# Reshaping a minibinder for a MarR family regulator

The target is a transcriptional regulator of the MarR family from Negativicutes bacteria.

Target sequence: MVEQRKEMLESFFRLSRKSFEAMKQPKKFGTDKLLYSSEIHTLDMIGKHPGITVTELADRQGIFKSALPKVIHKLIQKDLVYRYQETGNKKNILLELTDKGRIAVQHHFEFHETFDNGIMKKINSLTPEEYLFLSDILQELEQYIDHMEQQE

The binding site is mostly helical. It takes in a stretch bearing target F12, F13 and F20, a middle region running from around target S38 to K74, and a C-terminal stretch from target L138 to E152. The binder is a three-helix miniprotein of 63 residues.

Starting binder: SEMLYRILVLLNAIIAVRAREEGDPELAEEAKEALYHLMSAYYGGMGITEQDAEDYVERVARQ

The two are predicted to dock like this:
Amino acid sequence: MVEQRKEMLESFFRLSRKSFEAMKQPKKFGTDKLLYSSEIHTLDMIGKHPGITVTELADRQGIFKSALPKVIHKLIQKDLVYRYQETGNKKNILLELTDKGRIAVQHHFEFHETFDNGIMKKINSLTPEEYLFLSDILQELEQYIDHMEQQE
Amino acid sequence: SEMLYRILVLLNAIIAVRAREEGDPELAEEAKEALYHLMSAYYGGMGITEQDAEDYVERVARQ
């Protein structure tokens, strides 16, 4: 138990360090602008939900919602997102991708399709039981995170 | 990818909480530093401080 716990912690910290190193360097995603992970993931969300409100986008973000206004501001400054209001709806600020924003999202999507080979092979090789076990764990973690975001 | 980030942030916070409960401050600090670095890298440093990481650890501890 103690030895297994140490080995799992070491693997987890190694995964965390690799994730940090991967996110540390911003990338262009086929544009002239460097984008951090928060920026490209926010673009993906807007691309999936054209006309998403700032409020709806904030509701989908993690516990660091205070960073979202800065992320949106940066995306607008980089000409990747624009704000607008629909006629007859003055309360909501809506977000949409520019043409450049659509380029970034498409490159990000294509990167994942070509990059995920080994992980997708492993996922595809899971038995139905193994798949359900992993899915249940991920759902439990997601529910826990969502609960934390709703706390007073 | 965003879900992976959120999971890693949560798990590092849980490790920090458990390490504090077990009287292992070096492990607790290592986990909190990893948490802080993940948050900073994800947002490109946009307003993320070490106190944000500490606040998140404390929030998890109250669960």

Each mutant is made from the running best and compared with it. All structures and outcomes here are computed from a structural model, so they are plausible predictions that have not been measured. Residues belong to the binder unless marked as the target's.

## 1. What does Y to E at position 43 do?

Result: The substitution is predicted to weaken binding. Y43, in the loop after helix 2, rests against target S38, F64, A67 and V71. With glutamate, the model cannot place the binder reliably. A charged side chain is probably a poor replacement for a ring in this mostly nonpolar patch.

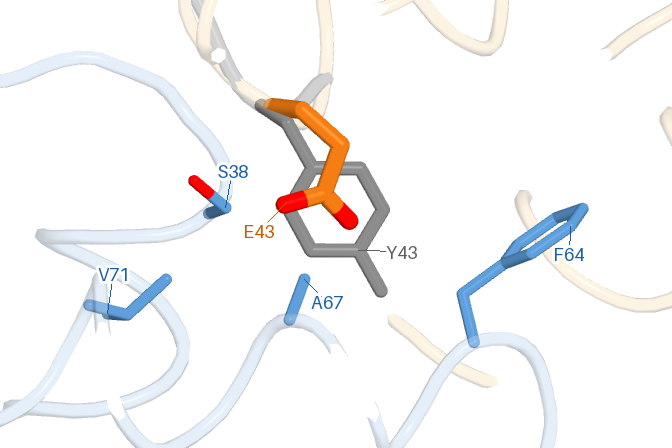
Y to E at position 43, with the old side chain gray, the new one orange, and target S38, F64, A67 and V71 blue. Only one of the repeated predictions is pictured each time, with dashes for its possible hydrogen bonds; the discussion ignores those that don't recur across predictions.

## 2. How does Y to L at position 42 fare?

Result: This mutant comes out behind in the prediction. Y42 ends helix 2, touching target M23, S37 and S38 and hydrogen bonding to target H41, while its backbone bonds to target S38. The leucine version has no dependable bound structure, suggesting that hydrophobicity alone cannot replace tyrosine's shape and reach.

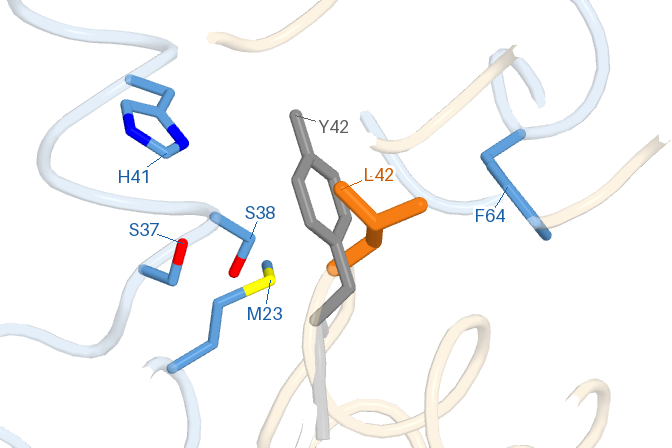
Y to L at position 42, beside target M23, S37, S38 and H41.

## 3. What happens with M to F at position 3?

Result: The modelled interface improves greatly, and this becomes the running best. M3, early in helix 1, lies against target E142. Phenylalanine keeps that contact and also reaches target L138. Its broad, rigid ring probably covers more nonpolar surface on the target's C-terminal helix.

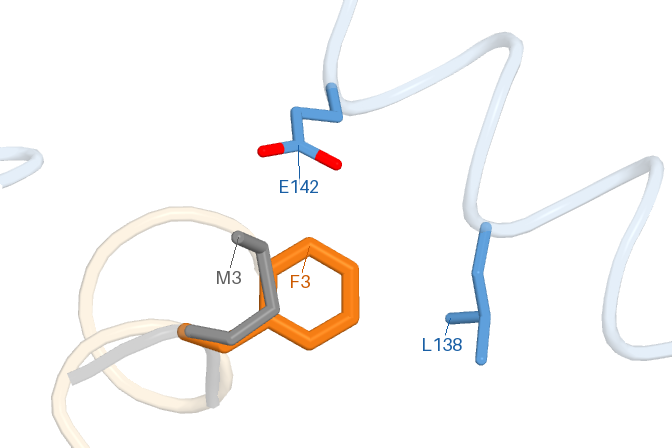
M to F at position 3, beside target L138 and E142.

## 4. What about I to P at position 15?

Result: Binding is predicted to weaken sharply. I15 in helix 1 nestles against target L9, F12 and F13, whereas the mutant cannot be positioned with confidence. Proline lacks the backbone NH needed for helical hydrogen bonding, so it likely distorts the helix as well as removing a good hydrophobic partner.

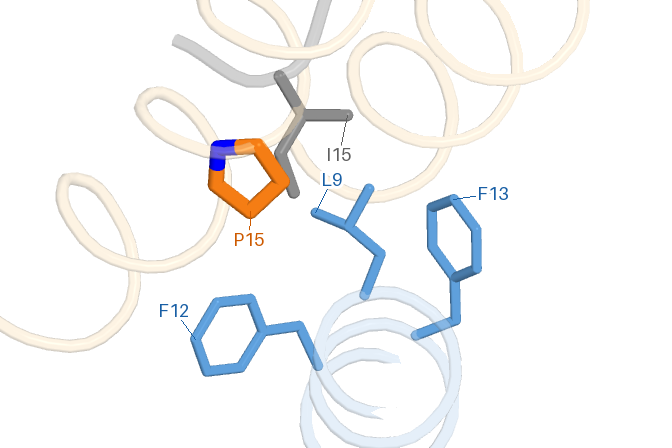
I to P at position 15, near target L9, F12 and F13.

## 5. How does M to E at position 46 compare?

Result: It comes out far behind in the prediction. Loop residue M46 lies along target K70, V71 and K74, and the glutamate mutant's placement is uncertain. Lysines can attract an acid, but methionine is probably using their hydrocarbon stems, together with the valine, as a nonpolar surface.

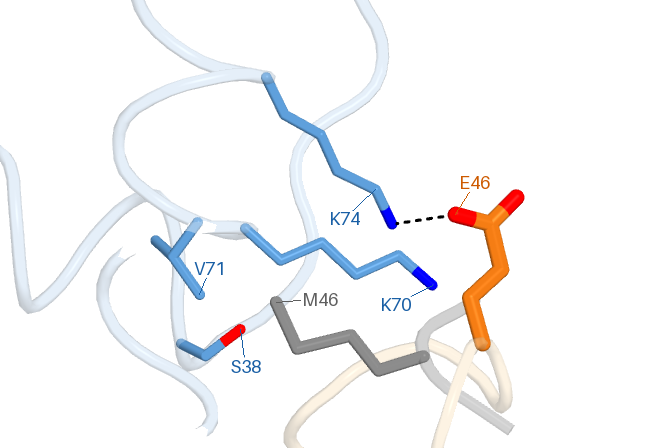
M to E at position 46, near target K70, V71 and K74.

## 6. What does A to I at position 34 change?

Result: The substitution is predicted to strengthen binding and is carried forward. A34 in helix 2 has no consistent target contact, while isoleucine reaches target F13 and R17, apparently filling unused space. Elsewhere, E30 gains a salt bridge to target R17 and the G45 backbone bonds to target K74, although L38 loses touch with target S16 and S19.

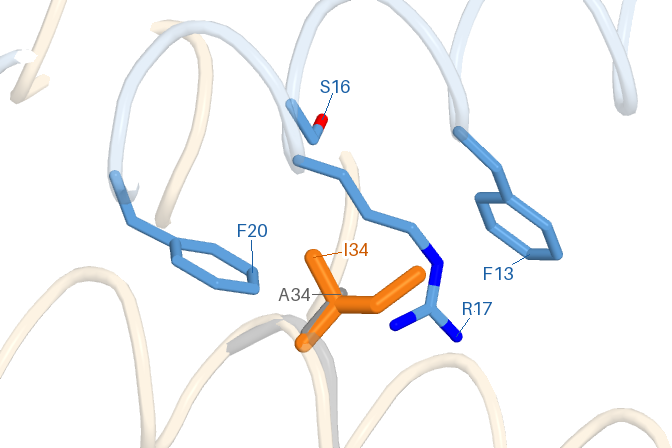
A to I at position 34, with target F13, S16, R17 and F20.

## 7. What follows from Q to F at position 63?

Result: Predicted binding is about the same, so Q63 stays. This last residue touches target Y144 and M148 and hydrogen bonds to target Q151. Phenylalanine gives up the bond but lies against all of these residues and target H147. The added packing may offset the lost polar interaction.

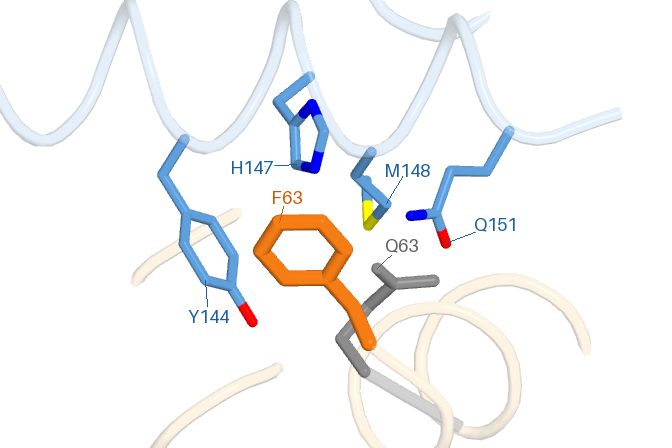
Q to F at position 63, with target Y144, H147, M148 and Q151.

## 8. What do L to V at position 38 and R to S at position 59 do together?

Result: The modelled interface deteriorates badly. In helix 2, valine retains leucine's contact with target F20. In helix 3, serine loses arginine's packing against target M148 and E152 and its salt bridge to the latter. Other contacts shift too: L8 leaves target L15, for example, while I48 and D52 meet target F64. Neither substitution can be blamed alone.

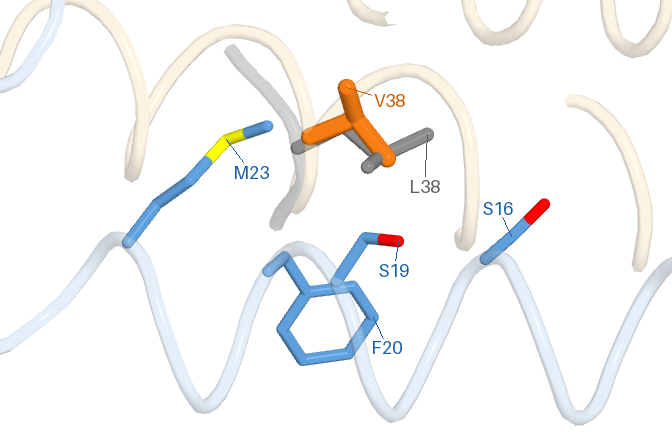
L to V at position 38, near target S16, S19, F20 and M23.

## 9. How about I to T at position 7 with L to D at position 8?

Result: The pair comes out about level in the prediction and is not kept. Position 7 in helix 1 only grazes the target either way. L8 touches target F12, L15 and S16, while aspartate contacts only the serine, forming a hydrogen bond. That bond and new contacts elsewhere, including Y5 against target M23, may compensate for the lost hydrophobic packing.

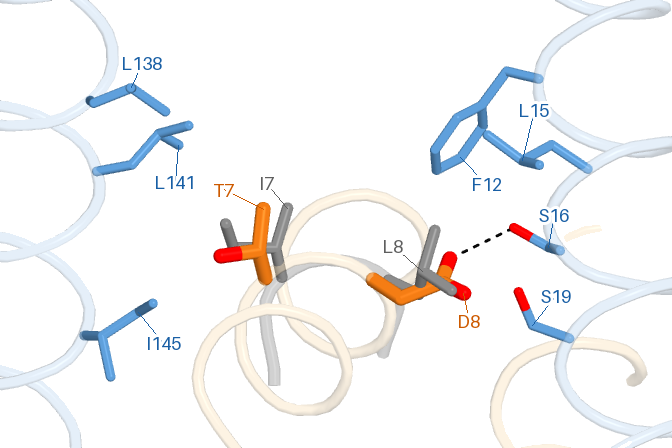
I to T at position 7 and L to D at position 8, with target F12, L15, S16, L141 and I145.

## 10. What comes of L to M at position 8 with Y to A at position 43?

Result: Binding is predicted to weaken greatly. In the running best, L8 meets target F12, L15 and S16, and Y43 meets target S38, I63, F64 and A67. The mutant yields no trustworthy complex. Given mutants 1 and 9, losing the tyrosine ring is the likelier cause, though this pair does not isolate it.

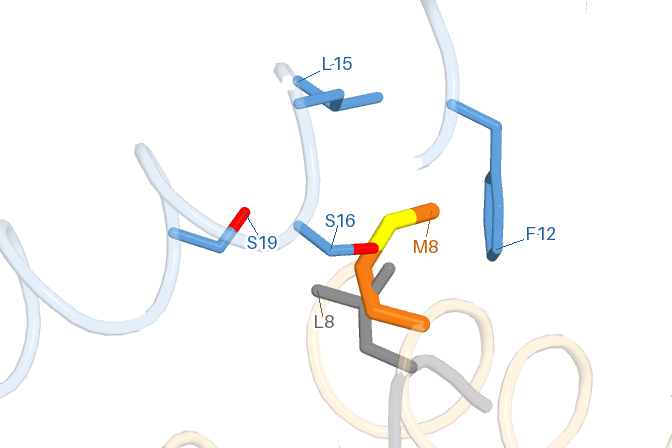
L to M at position 8, beside target F12, L15, S16 and S19.

## 11. How do E to D at position 30 and L to D at position 38 fare?

Result: This mutant comes out far behind in the prediction. On helix 2, E30 touches target F13 and forms a salt bridge with target R17, while L38 leans on target F20. The model settles on no clear arrangement for the mutant. A shorter acid may strain the bridge, and a charge beside the target's aromatic ring may be costly to bury.

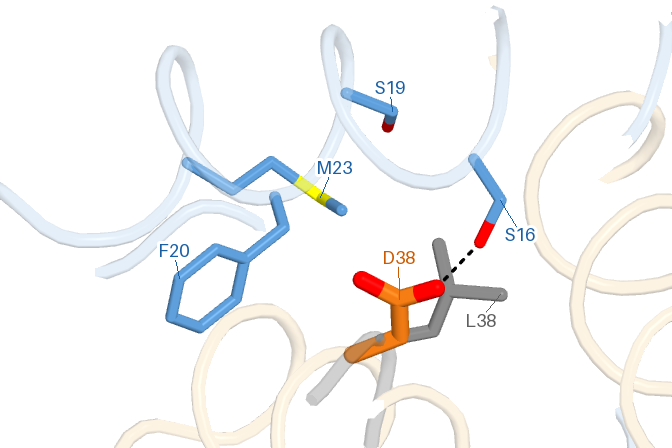
L to D at position 38, with target S16, S19, F20 and M23.

## 12. What about R to K at position 6 with A to Y at position 31?

Result: The modelled interface deteriorates severely. R6 in helix 1 touches target G62 and I145 and forms salt bridges with target D146 and E149. A31 in helix 2 sits against target F13. The mutant's contacts cannot be read reliably. Lysine may span the acids less well than arginine, tyrosine may crowd target F13, or both.

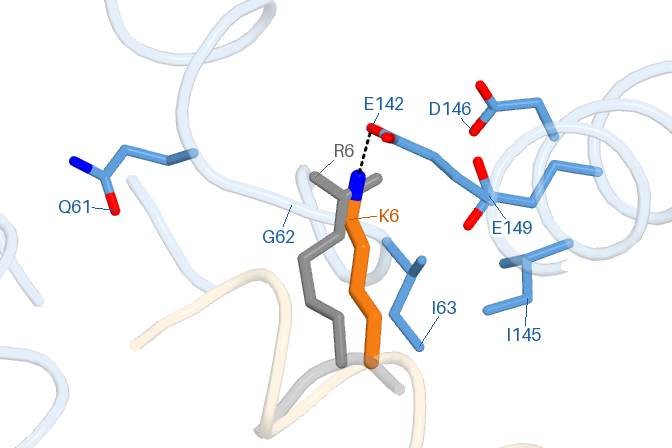
R to K at position 6, near target G62, I145, D146 and E149.

## 13. What does R to N at position 59 do?

Result: Predicted binding barely changes, and R59 remains. Asparagine keeps the contact with target M148 but loses the packing and salt bridge with target E152. That bridge therefore seems to contribute little, and its loss alone is unlikely to explain mutant 8.

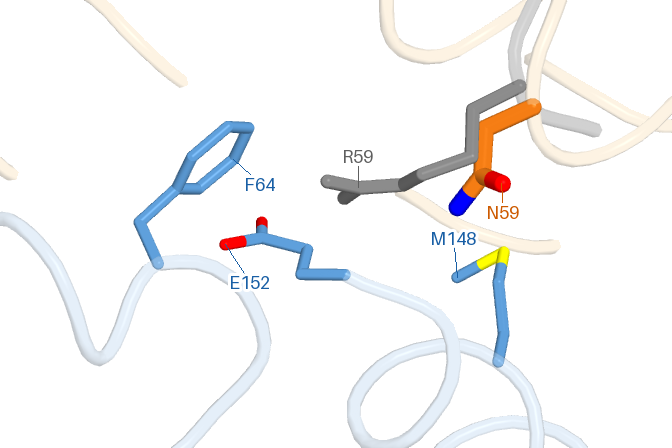
R to N at position 59, with target F64, M148 and E152.

## 14. How does L to Y at position 27 compare?

Result: The substitution is predicted to weaken binding. L27 in helix 2 contacts target L9 and F13, but tyrosine keeps only the latter. More distant contacts also shift, including loss of the G45 backbone bond to target K74. The larger, more polar ring probably fits this hydrophobic spot less neatly.

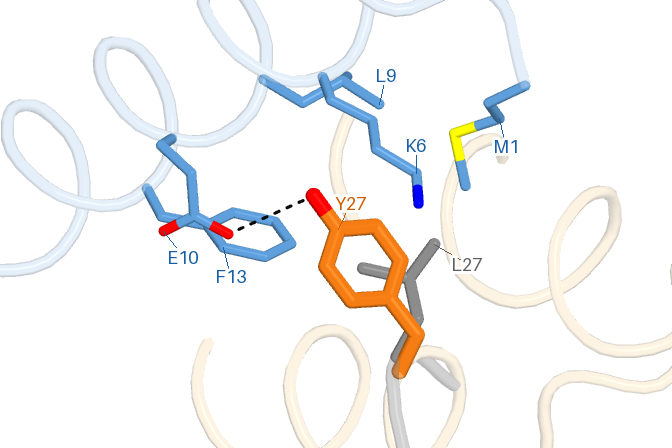
L to Y at position 27, near target K6, L9, E10 and F13.

## 15. What happens with E to D at position 2 and I to R at position 14?

Result: The pair comes out ahead in the prediction and joins the running best. In the N-terminal loop, aspartate still touches target H41 but loses E2's backbone hydrogen bond there and its contact with target Q61. Position 14 in helix 1 merely brushes target Y144 before and after. Y56 gains contact with target I63, while losses elsewhere include the Y42 bond to target H41. These contacts do not explain the gain, and neither substitution can be credited separately.

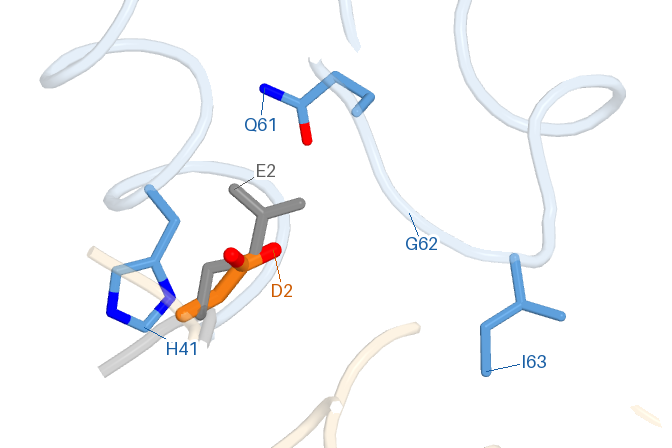
E to D at position 2, beside target H41, Q61, G62 and I63.

## 16. What does R to Y at position 59 change?

Result: The modelled interface is about as good as before, so arginine stays. R59 now hydrogen bonds to the backbone of target M148 and pairs with target E152. Tyrosine instead rests against target M148, and R6 loses its salt bridge to target D146. Position 59 again appears not to need a charge.

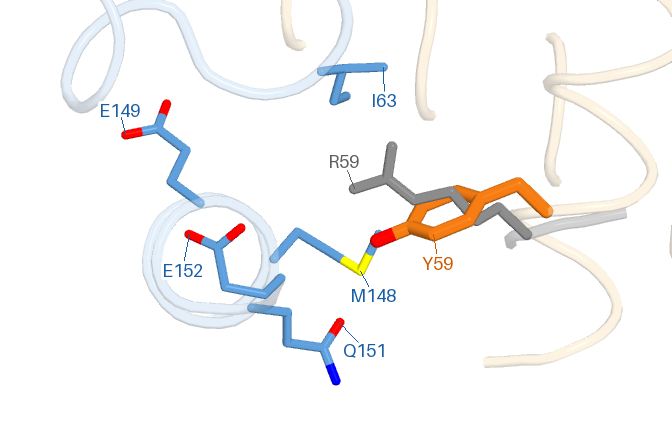
R to Y at position 59, with target M148, E149, Q151 and E152.

## 17. How does Y to F at position 56 fare?

Result: The prediction is roughly a tie, and Y56 is retained. This helix 3 tyrosine touches target I63 and M148. Phenylalanine keeps only the isoleucine contact, while L8 regains target S16. The hydroxyl seems dispensable.

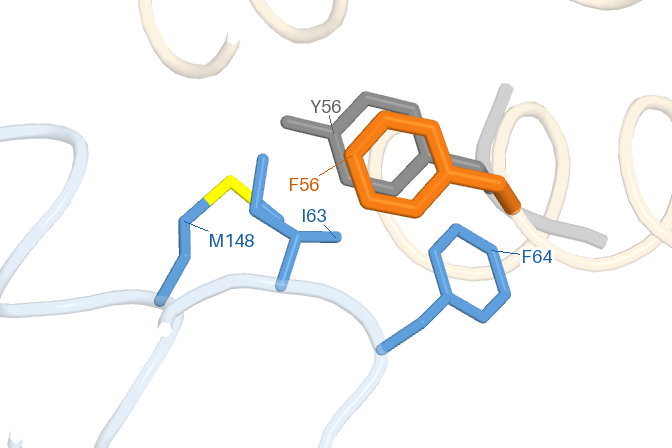
Y to F at position 56, near target I63, F64 and M148.

## 18. What do E to M at position 30 and I to V at position 34 do together?

Result: The modelled interface deteriorates. Methionine still touches target F13 but cannot form E30's salt bridge with target R17. Valine only skims target F13 and R17, where isoleucine sits firmly. Either loss could matter, and a new salt bridge from E22 to target R5 apparently does not make up the difference.

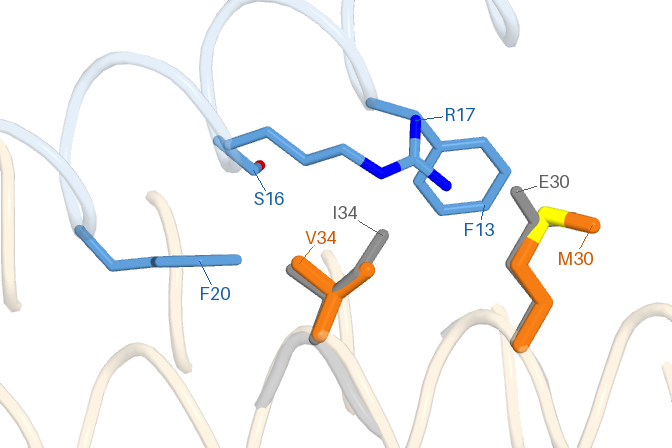
E to M at position 30 and I to V at position 34, with target F13, S16, R17 and F20.

## 19. What about N to T at position 12 with L to R at position 38?

Result: Binding is predicted to weaken substantially. N12 in helix 1 touches target F12 and hydrogen bonds to target S16, and L38 meets target F20. No reliable bound arrangement emerges for the mutant. Threonine may miss the hydrogen bond, while arginine brings bulk and charge to a nonpolar contact, but their effects cannot be separated.

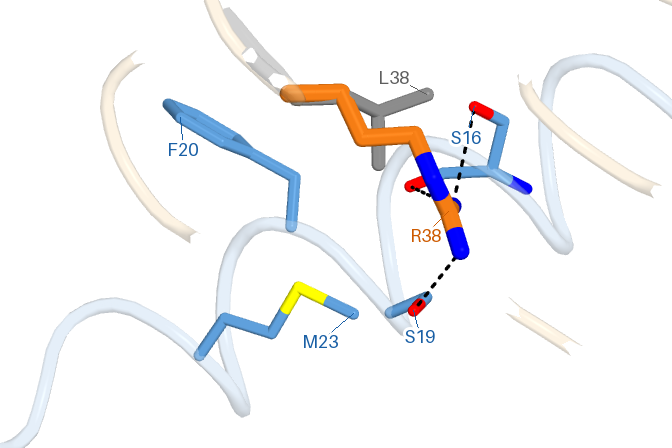
L to R at position 38, beside target S16, S19, F20 and M23.

## The overall best design

Mutant 15 is the overall best, far ahead of the starting binder in the prediction. It carries M to F at position 3, A to I at position 34, E to D at position 2 and I to R at position 14, and its interface is modelled with confidence.

Final binder: SDFLYRILVLLNARIAVRAREEGDPELAEEAKEILYHLMSAYYGGMGITEQDAEDYVERVARQ

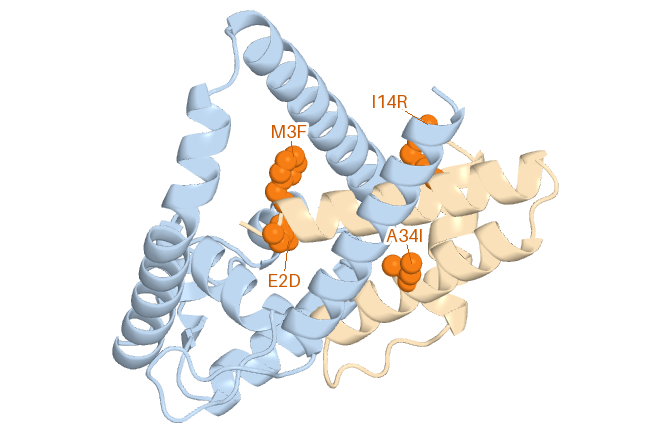
The final complex, with the target pale blue, the binder pale orange, and side chains that differ from the start as orange spheres.

## What this target wants from a binder

The predictions favor well-fitted hydrophobic side chains along the target helix bearing L9, F12, F13 and F20. I15, L27 and I34 have direct support from single substitutions. Leucine also looks preferable at position 38, although all its replacements come paired with another change. Against the target's C-terminal helix, position 3 strongly favors phenylalanine over methionine.

In the target's middle region, the predictions favor tyrosines at positions 42 and 43 and nonpolar methionine at 46. The polar links from R6 to target D146 and E149, N12 to target S16, and E30 to target R17 look worth keeping, as does a small residue at 31, though this evidence also comes from paired substitutions. D2 and R14 are favored together, for unclear reasons.

There is room for variation at positions 56 and 63, at 7 and 8 as a pair, and at 59, where the tolerated replacements still touch target M148. The predictions argue against proline within helix 1, acids at 43 or 46, tyrosine at 27 and, more tentatively, either charge at 38.